The target is the transcriptional repressor SdpR from Blastopirellula, or possibly one domain of it: MSSAQDPAEIPGADACANYLKALADPHRLQIIRALQQGAMSVSDIALLLELEIANASHHLRVLYHAQIVKTHKDGKFVYYEVNPAFLKSKAASSFDFGCCQFDLRNLE

The starting binder is a nanobody: EVQLVESGGGLVQAGGSLRLSCVASGITLDRKLNAWYRQPPGNERDWVATIFAGRTHYADSVKGRFTVSRDNAKNTLYLQMNSLEPEDTATYYCWDWKHNIWGQGTLVTVSS

In silico complex, binder last:
């Protein structure tokens, strides 16, 4: 039984498929690319990607439930950030799920 | 066409200061996500600072020493670098999120 708490290990097929499903959306790819620049609230993401708040919130929830992003509070606002477990370093521009790596630096 | 042109690099003694500029054409920088990156000799490009909607974020290595800002009237992004260290030696690039474009870079050399 693989540990779901250590995504740097090689996950089973179900876990890997869940990561890929969560990323299989253009908006969610852009959200991840944006969060590499720093933590952002739902309002920040909505503004940046020109989305309605409800739409941005939905996408962030999908990423959160897949454990690709984490949250923290700063004052009244909830901020999202990339789960550090998927980064090889703080400055890394790629994600390592163990089963695969994504590089979003050249995403147009 | 969208272009970013960096300037202000040069040779500076450790402890000194420089201000880098990045002039944008073909886009407006107002309320956009822009960042500074740097590429030390022989290394990959590293993130330095980001500005978006009045919020700024900094790499731990530059926090407290560097300040990113934007002058929307001049369509220019700035990086004020204080208390420079030899480890800050790099080619500095500005970057625009929406178009995923980079300038040609400006070299900063910090000597001890």
């Amino acid at each position: 039984m693989s540990s779901a708490q250590d995504p740097a290990e090689i996950p089973g097929a179900d876990a890997c498929a869940n990561y890929l499903k969560a990323l299989a959306d253009p908006h969610r790819l852009q959200i991840i690319r944006a969060l590499q620049q720093g933590a952002m609230s739902v309002s920040d993401i909505a503004l940046l990607l020109e989305l309605e708040i409800a739409n941005a919130s939905h996408h962030l929830r999908v990423l959160y439930h897949a454990q690709i992003v984490k949250t923290h509070k700063d004052g009244k606002f909830v901020y999202y950030e990339v789960n550090p477990a998927f980064l090889k370093s703080k400055a890394a521009s790629s994600f390592d799920f163990g089963c695969c790596q994504f590089d979003l630096r050249n995403l147009e | 066409e969208v272009q970013l042109v960096e300037s202000g690099g040069g040779l500076v003694q450790a402890g000194g200061s420089l201000r880098l500029s990045c002039v944008a054409s073909g886009i407006t920088l107002d309320r956009k996500l822009n960042a500074w990156y740097r590429q030390p000799p022989g290394n990959e490009r590293d993130w330095v600072a980001t500005i978006f909607a009045g919020r700024t974020h900094y790499a731990d290595s530059v926090k407290g020493r560097f300040t990113v800002s934007r002058d929307n009237a001049k369509n220019t992004l700035y990086l004020q670098m204080n208390s420079l260290e030899p480890e800050d030696t790099a080619t500095y690039y500005c970057w625009d999120w929406k178009h995923n474009i980079w300038g040609q870079g400006t070299l900063v050399t910090v000597s001890s």

Every structure and outcome here is computed, and nothing has been measured. Numbering runs sequentially along each chain, not by an antibody scheme, and all mutations are in the binder.

The site on the target includes helical residues Q30, R33, A34, Q37, D44, L47, L48 and L49, loop residues such as G38, M40 and E50, and Y79 on a strand. At the start, target Q37 hydrogen-bonds with binder Y37 and T50 and packs against binder L33 and W95. In the binder's CDR2, F52 lies against target M40, D44, L47 and L48, and R55 forms a salt bridge with target D44. In CDR3, W97 covers target Q30, R33, A34, L48 and L49. This design is the current lead as the trials begin.

In trial 1, R55M, K98R and N100S together leave predicted binding about unchanged. Binder M55 still packs on target D44 but cannot form the salt bridge. In CDR3, two glancing contacts give way to hydrogen bonds, from R98 to the backbone of target L48 and from S100 to target R33. Gains and losses may cancel, and the current lead stays.

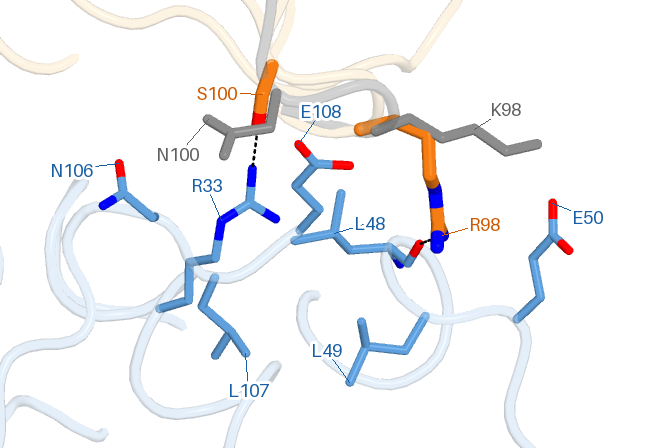
N100S and K98R near target R33, L48 and E50, with old side chains gray, new ones orange and target residues blue. Here and below, any dashes link polar atoms that lie close in one sampled model; the description keeps to bonds found in a majority of the models.

Trial 2 makes F52P and N100P, and the variant's predicted hold on the target is looser than the current lead's. No reliable pose emerges. Proline cannot cover the patch that binder F52 occupied, and it constrains the backbone at both positions, so either mutation could be responsible.

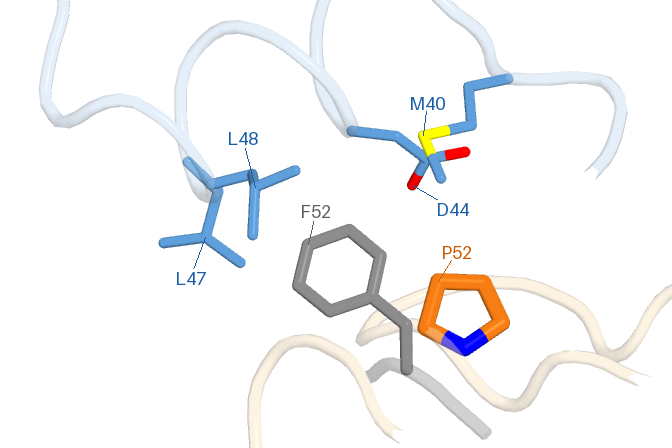
F52P beside target M40, D44, L47 and L48.

Trial 3 brings three changes: R31K, F52L and R55K. The computed outcome for binding is a decline. Binder R31 only grazed target L47, whereas F52 and R55 both engaged target D44. Each swap keeps its charge or hydrophobic character, yet the complex can no longer be placed with confidence, so the cause stays open.

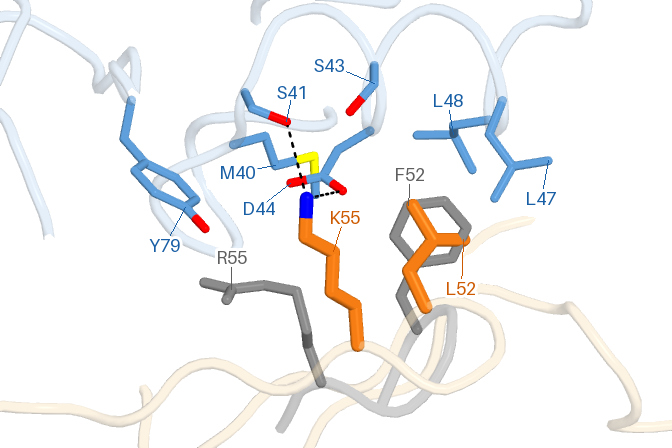
F52L and R55K with target M40, D44, L47, L48 and Y79.

Trial 4, F52L with A53L, is worth a look because it hardly moves predicted binding. Binder L52 keeps target M40 and D44 but lets go of L47 and L48. The new L53 takes over target L47, while binder K32 picks up target L48 and E50. Leucine at 52 thus seems tolerable when neighbors cover what it leaves bare. The starting design remains the current lead.

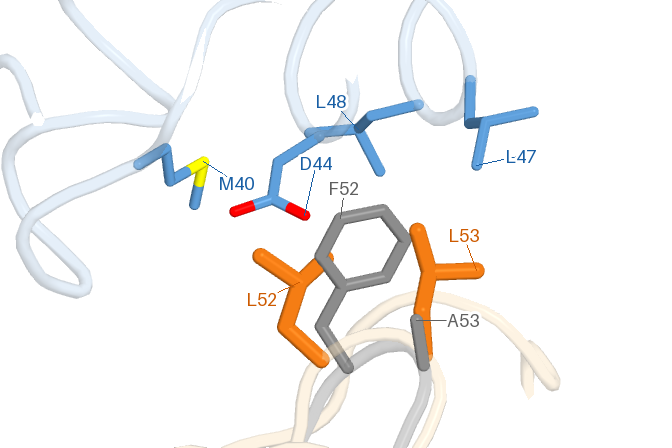
F52L and A53L against target M40, D44, L47 and L48.

Trial 5 sets T50S and A53R against the current lead, and the computed outcome is positive for binding. Serine keeps threonine's hydrogen bond and packing with target Q37, and binder W47 now bonds to that glutamine too. Where alanine barely reached target L47, binder R53 packs on it and forms a salt bridge with target D44, as suits a long side chain with a charged tip. Binder W97 loses some contact, and the credit cannot be divided between the mutations. Both carry forward in the current lead.

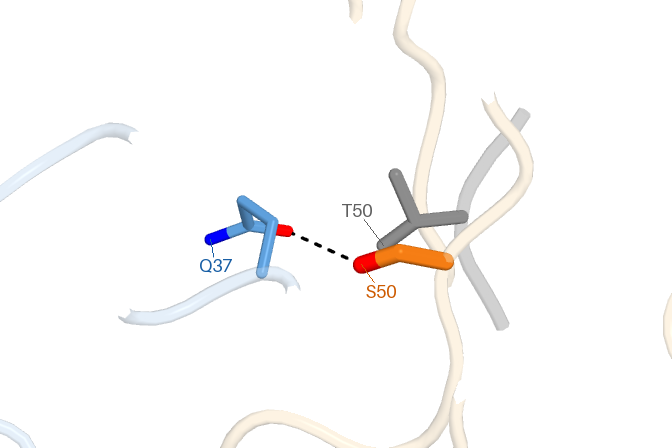
T50S next to target Q37.

In trial 6, L33F, H57Y and W97Y greatly weaken predicted binding. All three alter interface residues: binder L33 packed on target Q37 and L48, H57 met the target's G38–A39 loop, and W97 lay on target R33, A34 and L48. Larger rings at 33 and 57 may crowd the site, or a hydroxyl at 97 may suit it poorly, but without a trustworthy pose these are guesses.

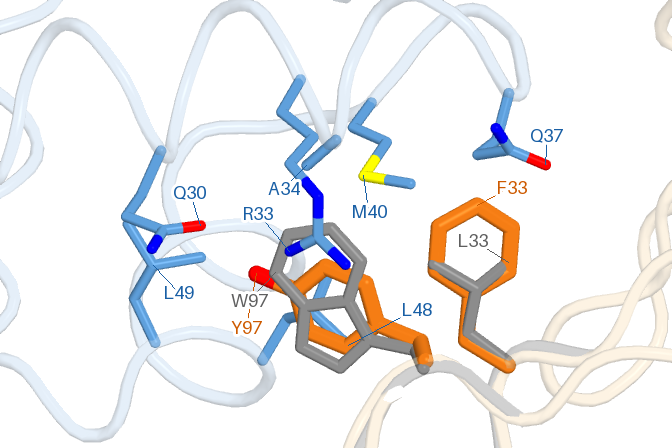
W97Y and L33F laid onto the earlier design's pose, near target R33, A34, Q37 and L48.

Trial 7 combines S50R, R53T and N100S, and its modelled hold is looser than the current lead's. Binder R50 reaches the backbone of target Q37, G38 and A39, but the pose shifts and binder W47 loses its bond to Q37. Binder T53 gives up the salt bridge with target D44 and scarcely meets L47, while S100 keeps a bond to target R33. New hydrogen bonds may count for little when established contacts are displaced.

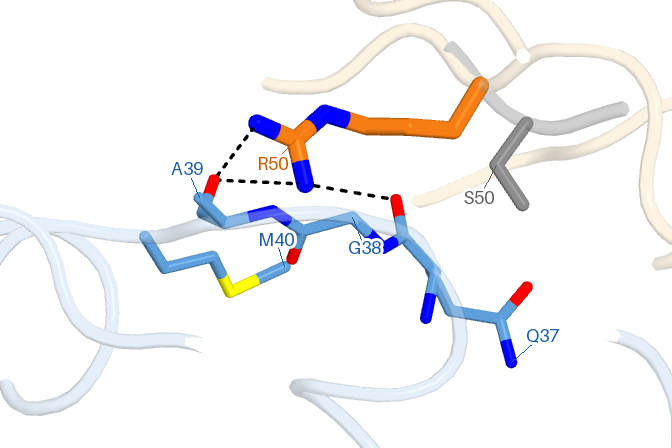
S50R alongside target Q37, G38, A39 and M40.

Trial 8 introduces A59G and K98L. The predicted outcome for binding is a decline. In the current lead, binder K98 forms a salt bridge with target E50, and A59 merely brushes target A91. Neither replacement keeps a stable contact. The lost charge pair is a plausible cause, though glycine may also loosen the backbone.

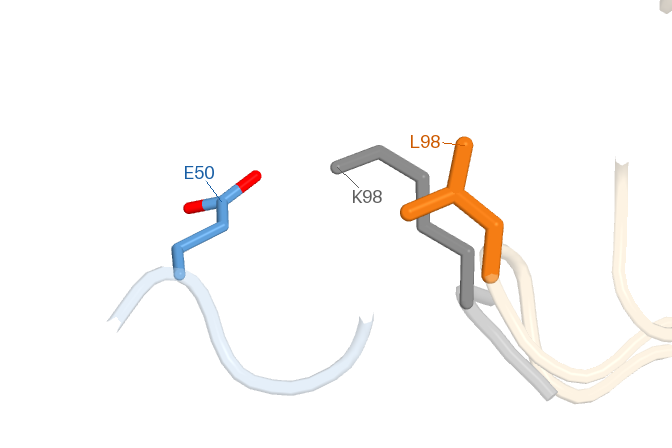
K98L near target E50.

Trial 9, with S50D, F52N and K98N, deserves a look because it severely impairs predicted binding. No dependable pose remains. The mutations put a charge where binder S50 met target Q37, replace the ring lying on target L48 with a small amide, and remove the lysine paired with target E50. Any of these could contribute.

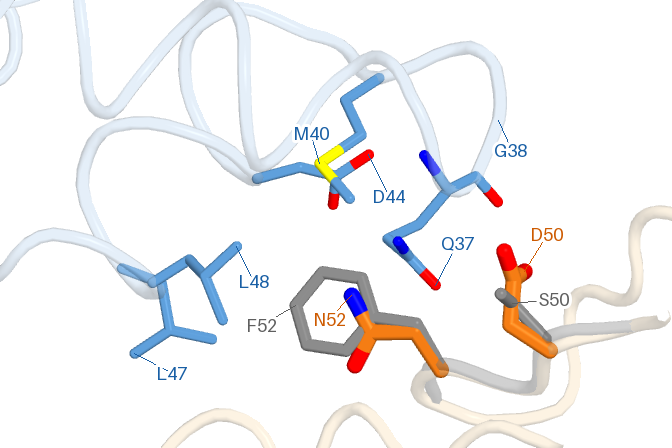
F52N and S50D laid onto the earlier design's pose, near target Q37, M40, D44 and L48.

Trial 10 compares T28D and W97F with the current lead, and the computed result is positive for binding. Binder position 28 makes no lasting contact before or after. F97 keeps tryptophan's packing on target R33, A34 and L48, adds L49, and makes a backbone hydrogen bond to R33. Binder L33 gains target A34, and N100 bonds to the backbone of target R105 and L107, although R53 loses its salt bridge. The smaller ring may seat CDR3 better, but it is not tested alone. Both mutations join the current lead.

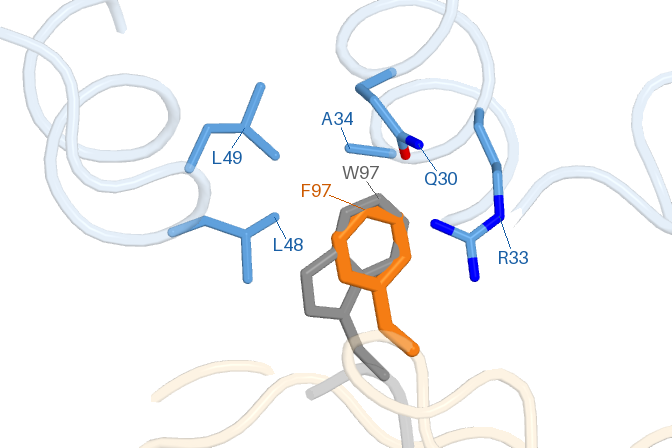
W97F against target Q30, R33, A34, L48 and L49.

In trial 11, D30E and N34L leave predicted binding essentially where it was. Neither CDR1 position holds a steady contact with the target, before or after. Binder R55 gains packing on target Y79 to no clear benefit, and the current lead stays.

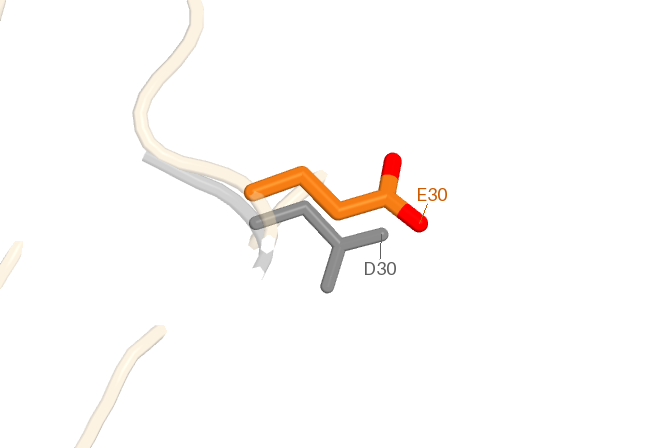
D30E, with no target residue close enough to draw.

Trial 12 makes K32A, N34L and G54D, and the predicted hold is firmer than the current lead's. None of these positions consistently touches the target in either form. Elsewhere, binder F52 gains target M40 and L47, and R55 packs on target Y79, while binder L33, W47 and S50 each give up a contact. An indirect effect on loop shape is possible, but the contacts do not settle it. N34L brought no gain in trial 11, which hints at the other two mutations or the combination. All three carry forward.

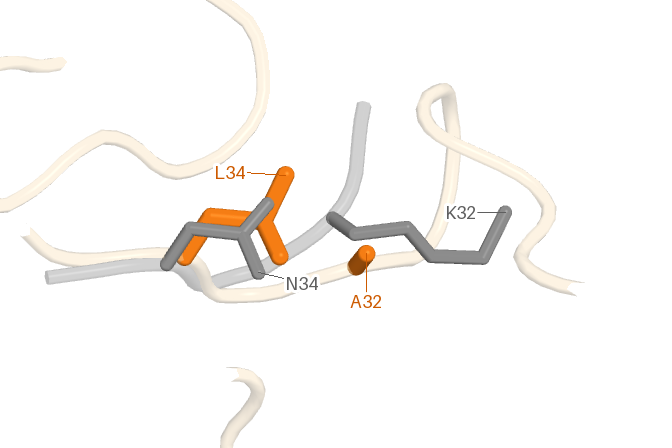
K32A and N34L, with no target residue close enough to draw.

Trial 13 applies S50D and F97W. The computed outcome for binding is a steep decline. The restored tryptophan still covers its patch of the target, but binder D50 hardly reaches target Q37, and binder Y37 and W47 both lose their hydrogen bonds to it. Since earlier leads carried W97 and trial 9 also contained S50D, the aspartate is the likelier cause, perhaps because a charge sits badly in this enclosed spot.

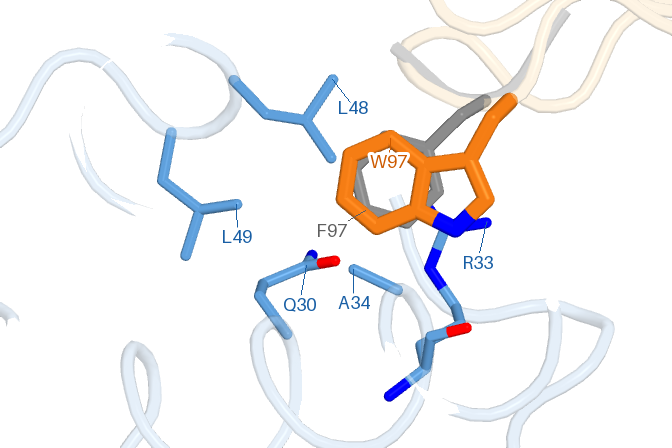
F97W against target Q30, R33, A34, L48 and L49.

Trial 14, D30E with H99Y, is worth a look because it does not appreciably move predicted binding. Old and new side chains alike lack stable contact with the target, even though binder 99 sits between two interface residues. The current lead is kept.

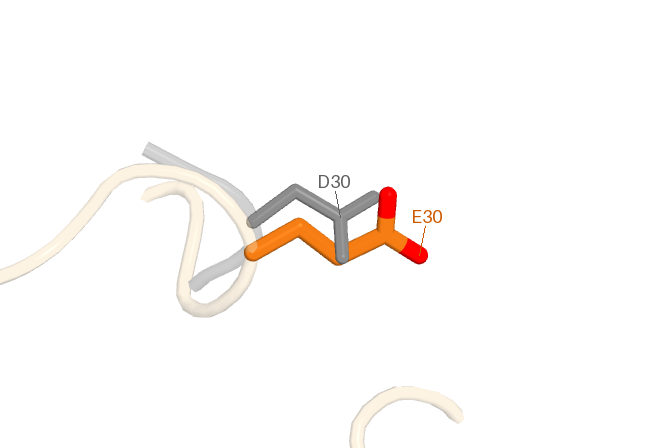
D30E, shown with no target residue in range.

Trial 15 weighs L29V and H99Y against the current lead, and the computed outcome is flat for binding. Neither position engages the target, and the added packing of binder L33 on target M40 makes no evident difference.

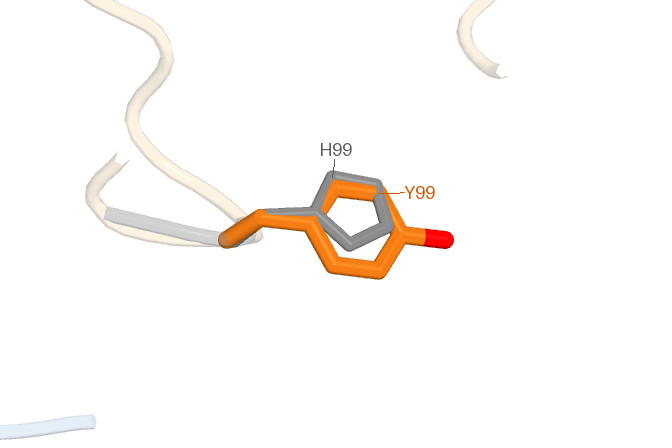
H99Y, with no target residue near enough to show.

In trial 16, L29V and R31K leave predicted binding much the same. Binder R31 only skimmed target L47 and L48, and lysine drops even that. Binder F52 also slips off target L47, apparently at little cost. The current lead stands.

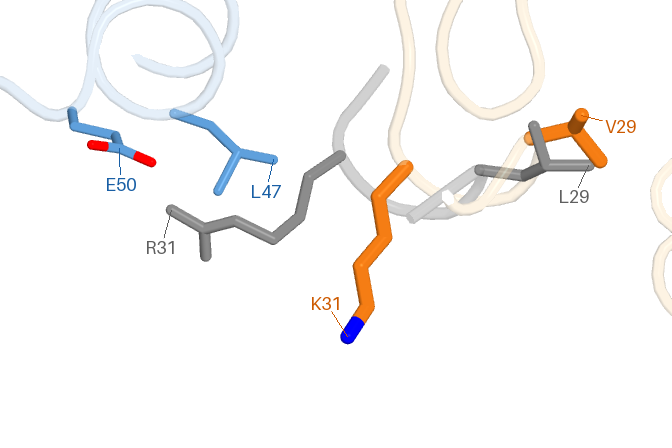
R31K and L29V near target L47 and E50.

Trial 17 makes R55D and N100Y, and the modelled hold is far looser than the current lead's. Binder R55 hydrogen-bonded to and packed on target Y79, whereas D55 brings a negative charge close to target D44. Binder Y100 packs on target R33 but forfeits asparagine's bonds to the backbone of target R105 and L107. Neutral methionine at 55 was tolerated in trial 1, so repulsion is a reasonable suspect, though both mutations may matter.

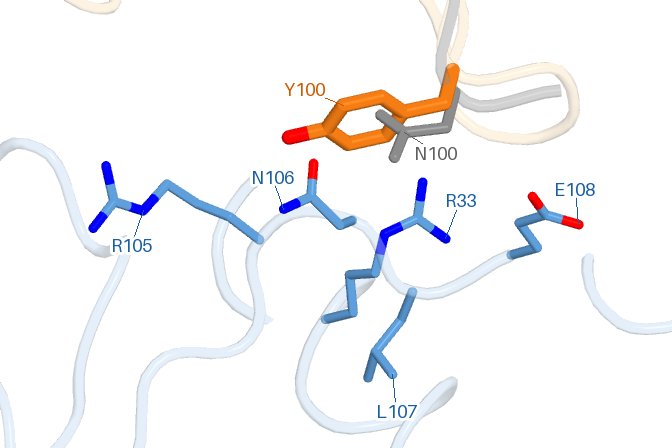
N100Y among target R33, R105, N106, L107 and E108.

The best design overall comes from trial 12 and carries T28D, K32A, N34L, T50S, A53R, G54D and W97F. It is predicted to bind far better than the start, with a confidently modelled interface.

Its sequence is: EVQLVESGGGLVQAGGSLRLSCVASGIDLDRALLAWYRQPPGNERDWVASIFRDRTHYADSVKGRFTVSRDNAKNTLYLQMNSLEPEDTATYYCWDFKHNIWGQGTLVTVSS

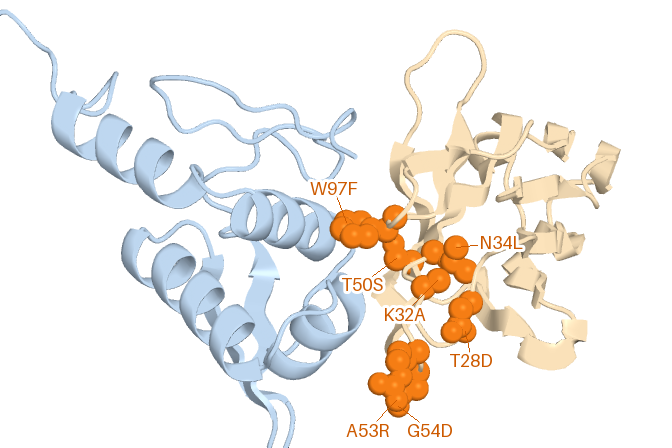
The whole final complex, with the target pale blue, the binder pale orange and side chains that differ from the start as orange spheres.

The predictions favor a binder that surrounds target Q37, with hydrogen bonds from binder Y37, W47 and a small, neutral hydroxyl residue at 50, and packing from L33 and W95. They favor hydrophobic rings on either side: phenylalanine at binder 52 over target M40, L47 and L48, and at 97 over target R33, A34, L48 and L49. At the rim, they favor a long side chain at binder 53 for target L47, arginine at 55 near target D44 and Y79, a positive charge at 98 for target E50, and a compact hydrogen-bonding residue at 100. Conservative changes at binder 29 to 31, and tyrosine at 99, appear to matter little.

Because mutations were always tested in groups, the cautions are inferences. The predictions argue against aspartate or arginine at binder 50, proline or asparagine at 52, a negative charge at 55, loss of the charge at 98, proline or tyrosine at 100, and enlarging 33 and 57 while placing tyrosine at 97.